# Side-chain swaps in a minibinder for RsfS

The target, ribosomal silencing factor RsfS from Gleimia: MAISAQAREILDIAVAASEAKLGINPVALEVTDRMPFTDVFLVVSAESPRQVNAIANEIVDELIKHGHKRAKMEGKDEASWILVDCRDVIVHVMLDEKREFYALERLWADAPEVPIEVTPR

The starting binder, 71 residues long: MKKPEEMTPEELVEAYKEAEEKAKKKMPILAPLLKKVVAFAAKEIKEKGGYSKALRKKLVGFLKEMRELLQ

In silico complex, binder last:
């Protein structure tokens, strides 16, 4: 399993940003062989729409601060689920009450997990 | 219903648009992702006239997965 150094850097920044805003159960999946333009999905859940926004905003802010100015959000208005697109890495931030989060992991159960560093809670 | 491996590039874009709309109802988490696939796939047609063999394989495979999931 190998992802590019750029994807690794983007992923690590996004994970740290998510942890700073208490993101729940982050999981990173390598999707290089099945997605036309992305190497990694990062999936993170949150307990409220406000927290969904906080996590997504922090991810974008940190990515831009570290020079990844292409980071863009989609779905912000509803805040039940936000997609942060940084090309090689796509982040899904969603409400934990949405069972779709766990269905996503099972949908891509044969996709390799990418190691990430998270704080035990 | 036409099999994804038999579709033209334009037919693939239309099929992905259909999947996006279906995802909005059945599995909303997938809708923004499918929207990005639609945009990417359409741009490749406009700029390059179609898809490379490798890109086509990915697009066909992912569409099959989405159709199965969104049934």
């Amino acid at each position: 399993m190998a992802i590019s150094a750029q994807a690794r850097e983007i992923l690590d920044i996004a994970v740290a940003a998510s942890e700073a805003k208490l993101g729940i159960n982050p999981v990173a999946l390598e999707v290089t062989d099945r997605m036309p333009f992305t190497d990694v999905f990062l999936v993170v859940s949150a307990e409220s729409p406000r927290q969904v926004n906080a996590i997504a905003n922090e991810i974008v802010d940190e990515l831009i601060k570290h020079g990844h100015k292409r980071a863009k959000m989609e779905g912000k208005d509803e805040a039940s689920w936000i997609l942060v697109d940084c090309r090689d890495v796509i982040v899904h931030v969603m409400l934990d009450e949405k069972r779709e989060f766990y269905a996503l992991e099972r949908l891509w159960a044969d996709a390799p997990e990418v190691p990430i560093e998270v704080t035990p809670r | 219903m036409k099999k994804p491996e038999e579709m033209t590039p334009e037919e693939l874009v239309e099929a992905y648009k259909e999947a996006e709309e279906k995802a909005k109802k059945k599995m909303p988490i997938l809708a923004p992702l499918l929207k990005k696939v639609v945009a990417f796939a359409a741009k490749e047609i406009k700029e390059k006239g179609g898809y490379s063999k490798a890109l086509r394989k990915k697009l066909v495979g992912f569409l099959k997965e989405m159709r199965e999931l969104l049934q």

The site on the target spans strand residues F41, E74, W81, L83, D85 and I90, loop residues T32, R34, M35, P36, F37, R87 and Y102, and helical L107 and W108. Every structure and binding verdict here comes from computation rather than experiment. The starting binder, which has no reliably modelled position on the target, is the first running best.

## K58->M

What does removing a charge from the binder's helix 3 do? Predicted binding is reduced. Neither version settles into a trustworthy pose, so contacts cannot explain the difference, and K58 stays.

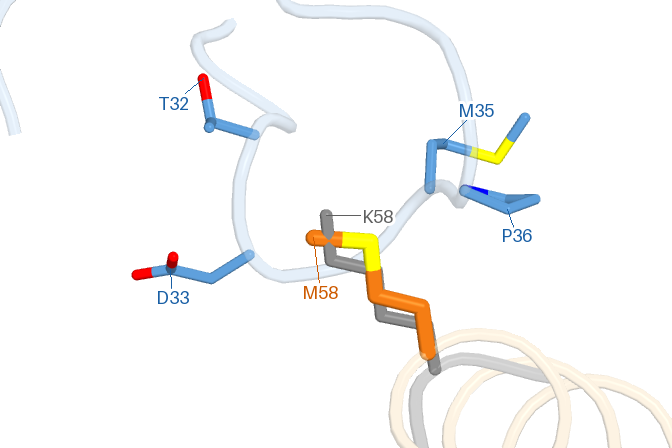
K58->M near target T32, D33, M35 and P36, with the old side chain gray, the new one orange and target residues blue. Each close-up shows one of several predicted models, with close polar atoms joined by dashes; the text follows the consensus of the predictions, so the two can differ.

## I29->K and P32->K

How do two new lysines fare in binder helix 2? Predicted affinity decreases. Both swaps replace nonpolar residues with charged ones, but with no dependable pose before or after, the cause is unclear. Neither is kept.

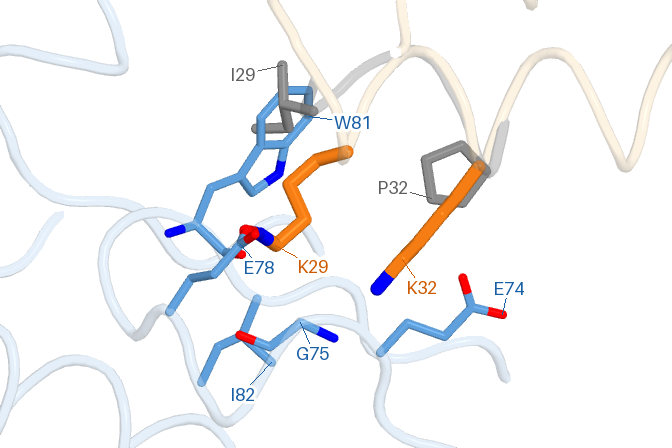
I29->K and P32->K near target E74, G75, E78, W81 and I82, with the old binder overlaid on the new pose.

## I29->V

What if binder position 29 stays nonpolar but loses a carbon? Predicted binding is improved. A well-defined pose appears, with V29 resting against target E74 and W81. The smaller branched side chain may fit more easily beside the tryptophan ring, though there is no earlier pose to compare. This design becomes the running best.

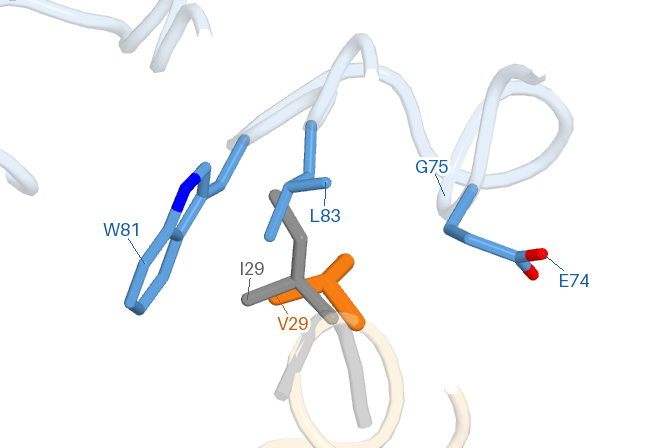
I29->V near target E74, G75, W81 and L83, with the old binder overlaid on the new pose.

## L69->I

Can isoleucine stand in for leucine in binder helix 3? Predicted affinity decreases. L69 nestles against target Y102, L104 and L107, whereas the I69 design cannot be placed reliably. Branching closer to the backbone may fit this patch or the helix less well. L69 stays.

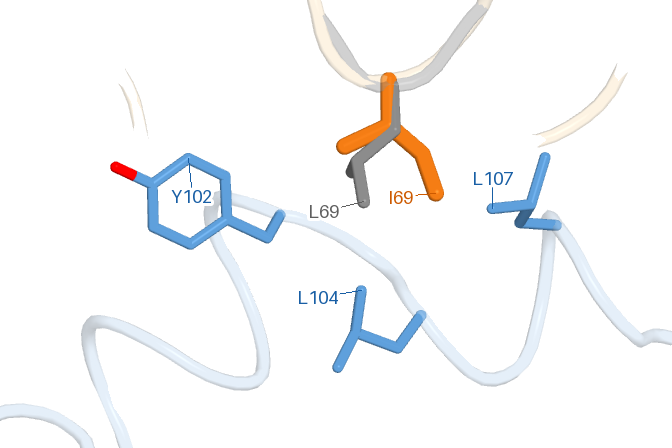
L69->I near target Y102, L104 and L107, with the variant overlaid on the earlier pose.

## F40->Q and K58->Y

What happens when binder helix 2 loses a ring and helix 3 gains one? Predicted binding is greatly reduced, and the pose becomes uncertain. In the running best, F40 lies against target P36 and F37, while K58 hydrogen bonds to the backbone of target T32 and touches R34. Tyrosine may be unable to reproduce that bond, but the two effects cannot be separated here. Both swaps are dropped.

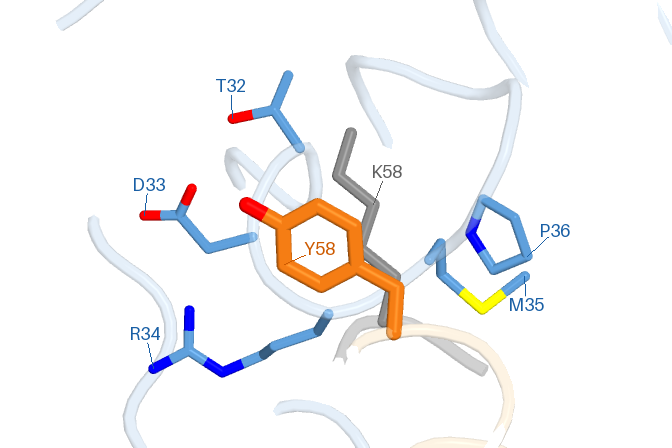
K58->Y near target T32, D33, R34, M35 and P36.

## K36->S and E65->L

How does the binder respond to losing a charge from each of helices 2 and 3? Predicted affinity decreases, and no clear pose remains. Binder K36 ordinarily touches target F37 and forms a salt bridge with D85. Binder E65 pairs with target R34, touches L107 and hydrogen bonds to W108. Serine is probably too short for the first role, and leucine has no polar group for the second. The running best stands.

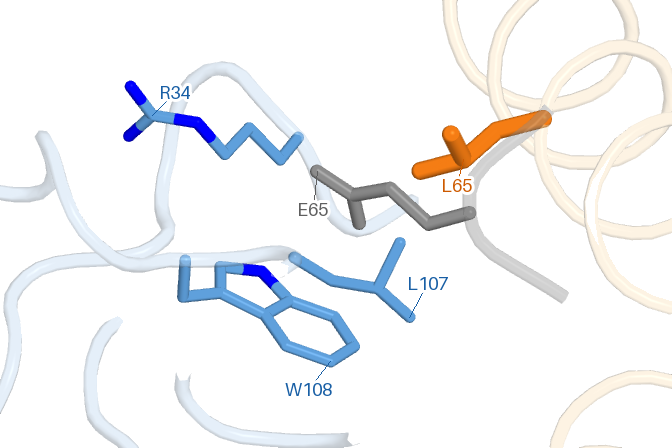
E65->L near target R34, L107 and W108.

## L30->Y and E68->L

What about a tyrosine in binder helix 2 and a leucine in helix 3? Predicted binding is reduced. The original L30 meets target W81 and E68 meets target L107, but the new design has no secure placement. Tyrosine may crowd its neighbours, though either swap could be responsible. Neither goes forward.

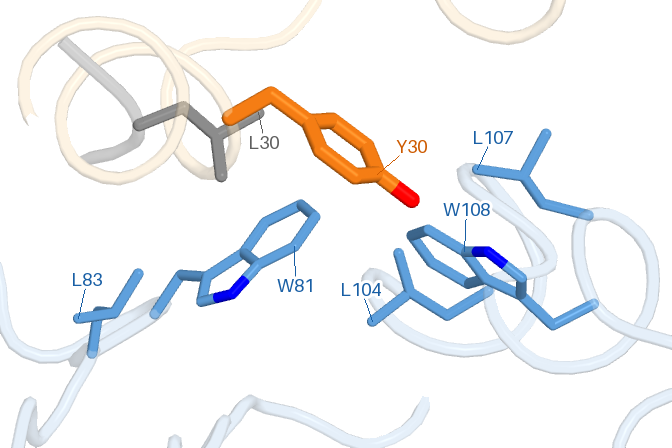
L30->Y near target W81, L83, L104, L107 and W108.

## E65->M

Does the charge at binder position 65 matter? Predicted binding is essentially unchanged. Methionine gives up the salt bridge to target R34 and the hydrogen bond to W108, yet lies against both residues. Flexible nonpolar packing apparently compensates, which casts some suspicion on K36->S in the earlier pair. The running best keeps E65.

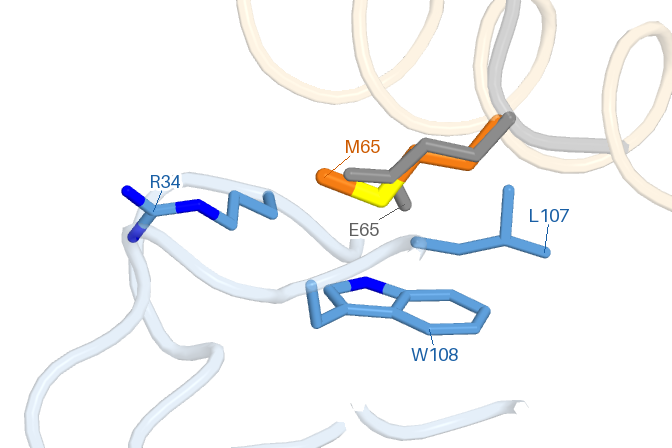
E65->M near target R34, L107 and W108.

## L33->V

What does a shorter side chain do at position 33 of binder helix 2? Predicted affinity decreases. L33 reaches target F37 and I90, and with valine the pose is no longer dependable. These nonpolar partners probably need leucine's extra length, so L33 stays.

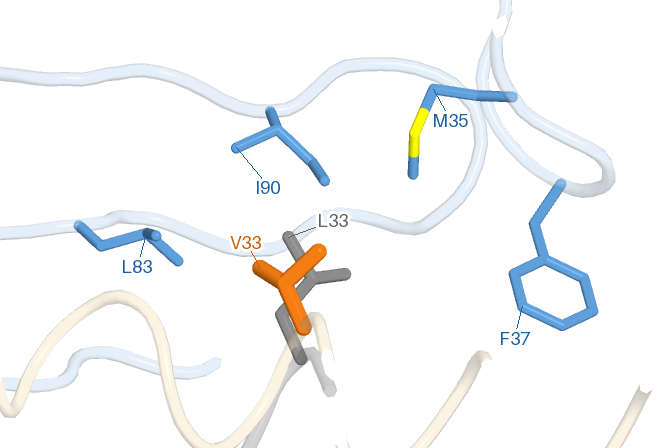
L33->V near target M35, F37, L83 and I90.

## F40->H

How does a smaller, more polar ring compare at binder position 40? Predicted binding is about the same. Histidine still meets target F37 but no longer P36, and binder L33 and V37 lose touch with F37. The contacts do not explain why these losses cost so little. F40 is retained.

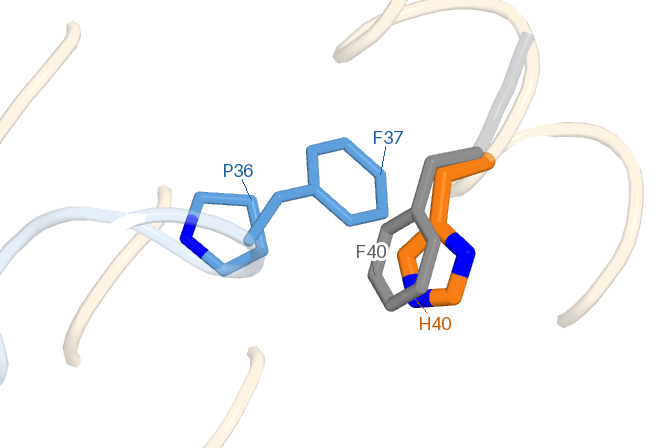
F40->H near target P36 and F37.

## K36->I and L69->A

What follows from an isoleucine in binder helix 2 and an alanine in helix 3? Predicted affinity increases. Binder position 36 gives up its salt bridge to target D85, but I36 fits against F37, E74, L83, D85 and I90. Binder A69 only grazes target L107, where leucine reached Y102, L104 and L107.

The pose shifts too. Binder L30 now meets target L107, binder P32 meets L83, and binder L33 meets F41. Binder M27 leaves target W81 and Y102, and binder V29 leaves E74. Broader nonpolar packing on the strands is a plausible reason for the gain, but neither swap is tested alone. Both enter the running best.

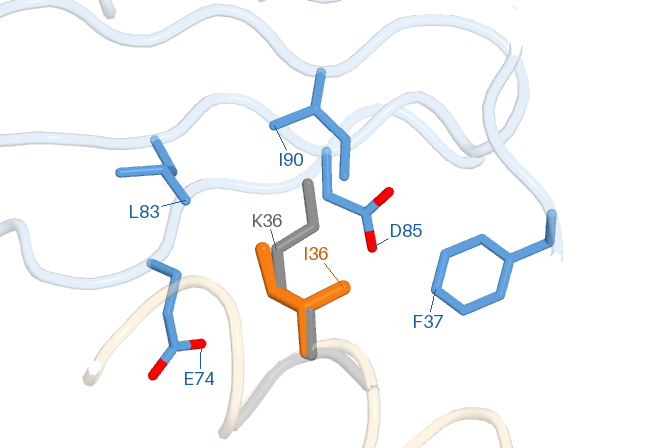
K36->I near target F37, E74, L83, D85 and I90, with the old binder overlaid on the new pose.

## K35->Y and L59->W

How are large aromatics received in binder helices 2 and 3? Predicted binding is sharply reduced, with no reliable pose. Binder K35 normally forms a salt bridge with target E74, and binder L59 rests on target P36. Tyrosine removes the charge pairing and tryptophan may crowd the loop, so either could contribute. Both are discarded.

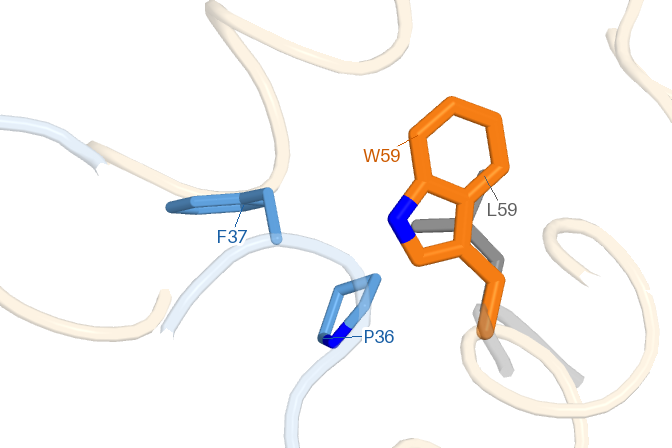
L59->W near target P36 and F37.

## K35->Q and V37->D

What if binder helix 2 loses a positive charge and gains a negative one? Predicted affinity decreases steeply, and the pose is again undefined. Glutamine cannot form a salt bridge with target E74, while aspartate puts a charge where binder V37 touches the ring of target F37. Both are plausible penalties, and the running best holds.

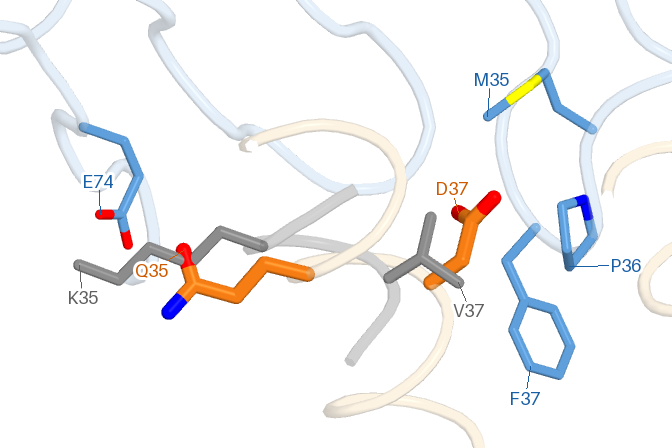
V37->D and K35->Q near target M35, P36, F37 and E74.

## I36->R and F40->K

How do positive charges in binder helix 2 fare near target D85? Predicted binding is greatly reduced. Binder R36 forms a salt bridge with D85 but gives up isoleucine's contacts with target F37, E74, L83 and I90. Binder K40 keeps target F37 but loses R87, which F40 touches.

Binder L55 gains target F37, while binder P32 loses L83, binder L33 loses F41, and binder K35 loses its bridge to E74. The new charge pair seems a poor trade for all this. Neither swap is kept.

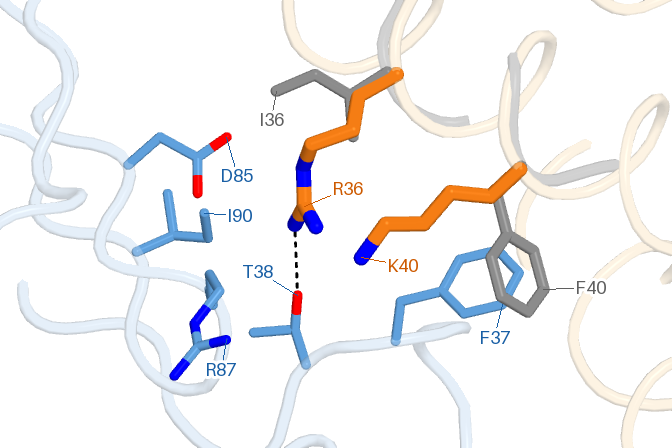
I36->R and F40->K near target F37, T38, D85, R87 and I90, with the old binder overlaid on the new pose.

## L55->M and L59->A

What do methionine and alanine offer in place of two leucines in binder helix 3? Predicted affinity decreases by a wide margin. Both leucines sit against target P36, whereas M55 only brushes F37 and A59 hardly reaches P36. Binder K58 gains contact with target M35, but that apparently cannot make up for uncovering the proline. The leucines stay.

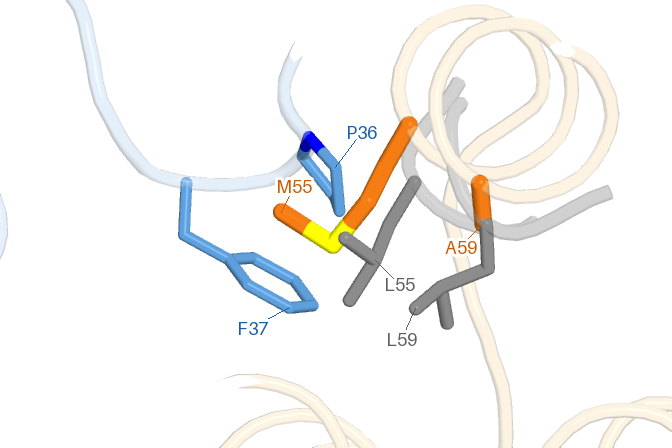
L55->M and L59->A near target P36 and F37.

## F40->Q and E65->Y

What happens when glutamine at binder position 40 accompanies tyrosine at 65? Predicted binding is roughly unchanged. Q40 keeps target F37, loses R87 and hydrogen bonds to D85. Y65 trades the salt bridge with target R34 for packing and a backbone hydrogen bond at L107.

Binder L33 gains target M35 and binder A41 gains F37, while binder I36 and V37 lose F37. Binder E44 pairs with target R87, and binder K43 no longer sits near that like charge. Gains and losses seem to cancel, so the running best stands. Glutamine's tolerance here suggests that K58->Y drove the earlier drop, although the surrounding sequence differs.

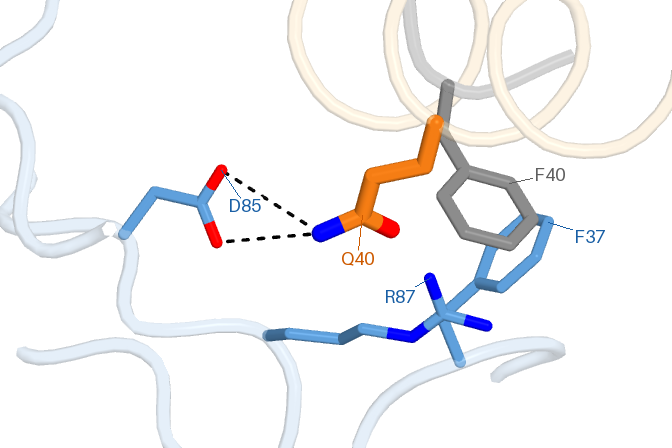
F40->Q near target F37, D85 and R87.

## F40->Y

What does adding a hydroxyl to the ring at binder position 40 do? Predicted binding is improved. Y40 keeps the contacts with target F37 and R87, and also touches and hydrogen bonds to D85. Tyrosine seems to combine phenylalanine's packing with the bond that glutamine offers.

Nearby, binder L33 gains target M35, binder V37 gains P36 and binder A41 gains F37. Binder I36 and V37 lose F37, and binder K43 no longer lies close to target R87. This is the new running best.

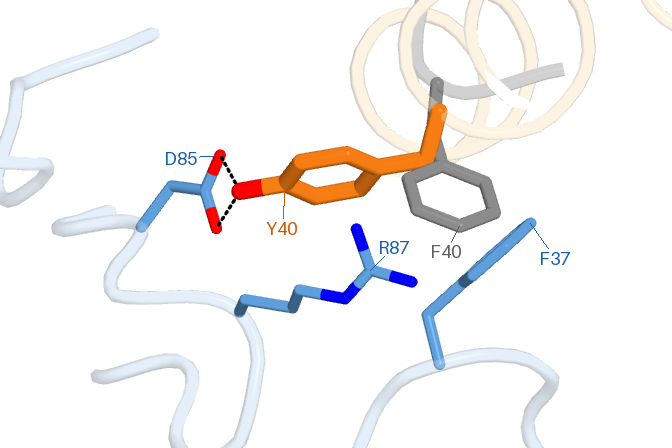
F40->Y near target F37, D85 and R87.

## L30->I and L33->Q

How does binder helix 2 cope with isoleucine and glutamine replacing two leucines? Predicted affinity decreases sharply. L30 only skims target L107, and I30 makes no lasting contact. L33 sits among target M35, F41, L83 and W108, of which Q33 keeps just M35 and F41. A polar amide in this nonpolar pocket is the likelier cause, though the swap is not isolated. Both are dropped.

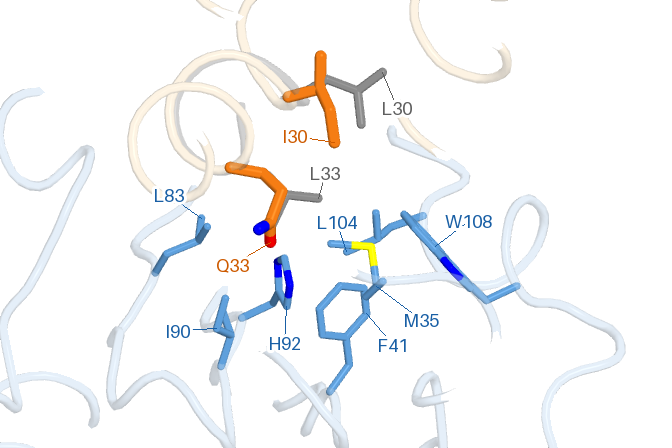
L33->Q and L30->I near target M35, F41, L83, I90, H92, L104 and W108.

## The best design

The best design carries I29->V, K36->I, F40->Y and L69->A. Its predicted binding is greatly improved over the start, and its interface is modelled with confidence.

Its sequence: MKKPEEMTPEELVEAYKEAEEKAKKKMPVLAPLLKIVVAYAAKEIKEKGGYSKALRKKLVGFLKEMREALQ

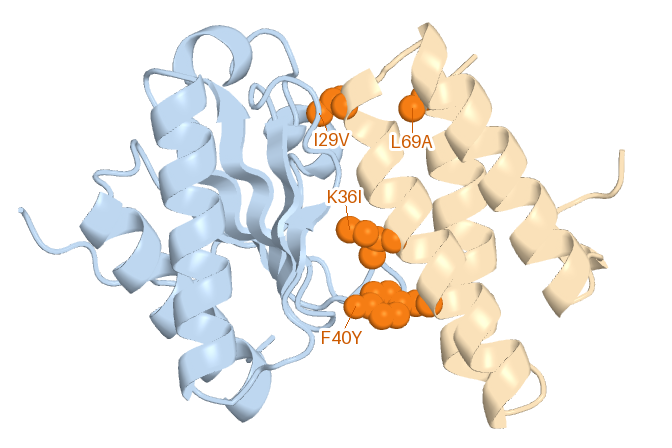
The final complex, with the target pale blue, the binder pale orange and side chains that differ from the start as orange spheres.

## What RsfS wants from a binder

On binder helix 2, the predictions favor nonpolar side chains of the right size: valine at 29 against target W81 and Y102, leucine at 33 among M35, F41, L83 and W108, and isoleucine at 36 against L83 and I90. Beside this core, they favor tyrosine at binder position 40, touching target F37 and R87 and bonding to D85, and lysine at binder position 35, paired with target E74.

On binder helix 3, they favor covering target P36 with L55 and L59, joined by the untested F62. Binder K58 supplies a hydrogen bond to the backbone of target T32. Binder position 65 is more forgiving, since methionine does about as well as glutamate, and position 69 can be as small as alanine alongside I36.

The predictions argue against shortening binder L33 or making it polar, putting charges at binder positions 36, 37 and 40, and placing bulky rings at 58 or 59. Most of these warnings come from paired swaps, so they are less certain for any single position. Overall, the modelled interface favors close nonpolar packing, with polar bonds added where they leave that packing largely intact.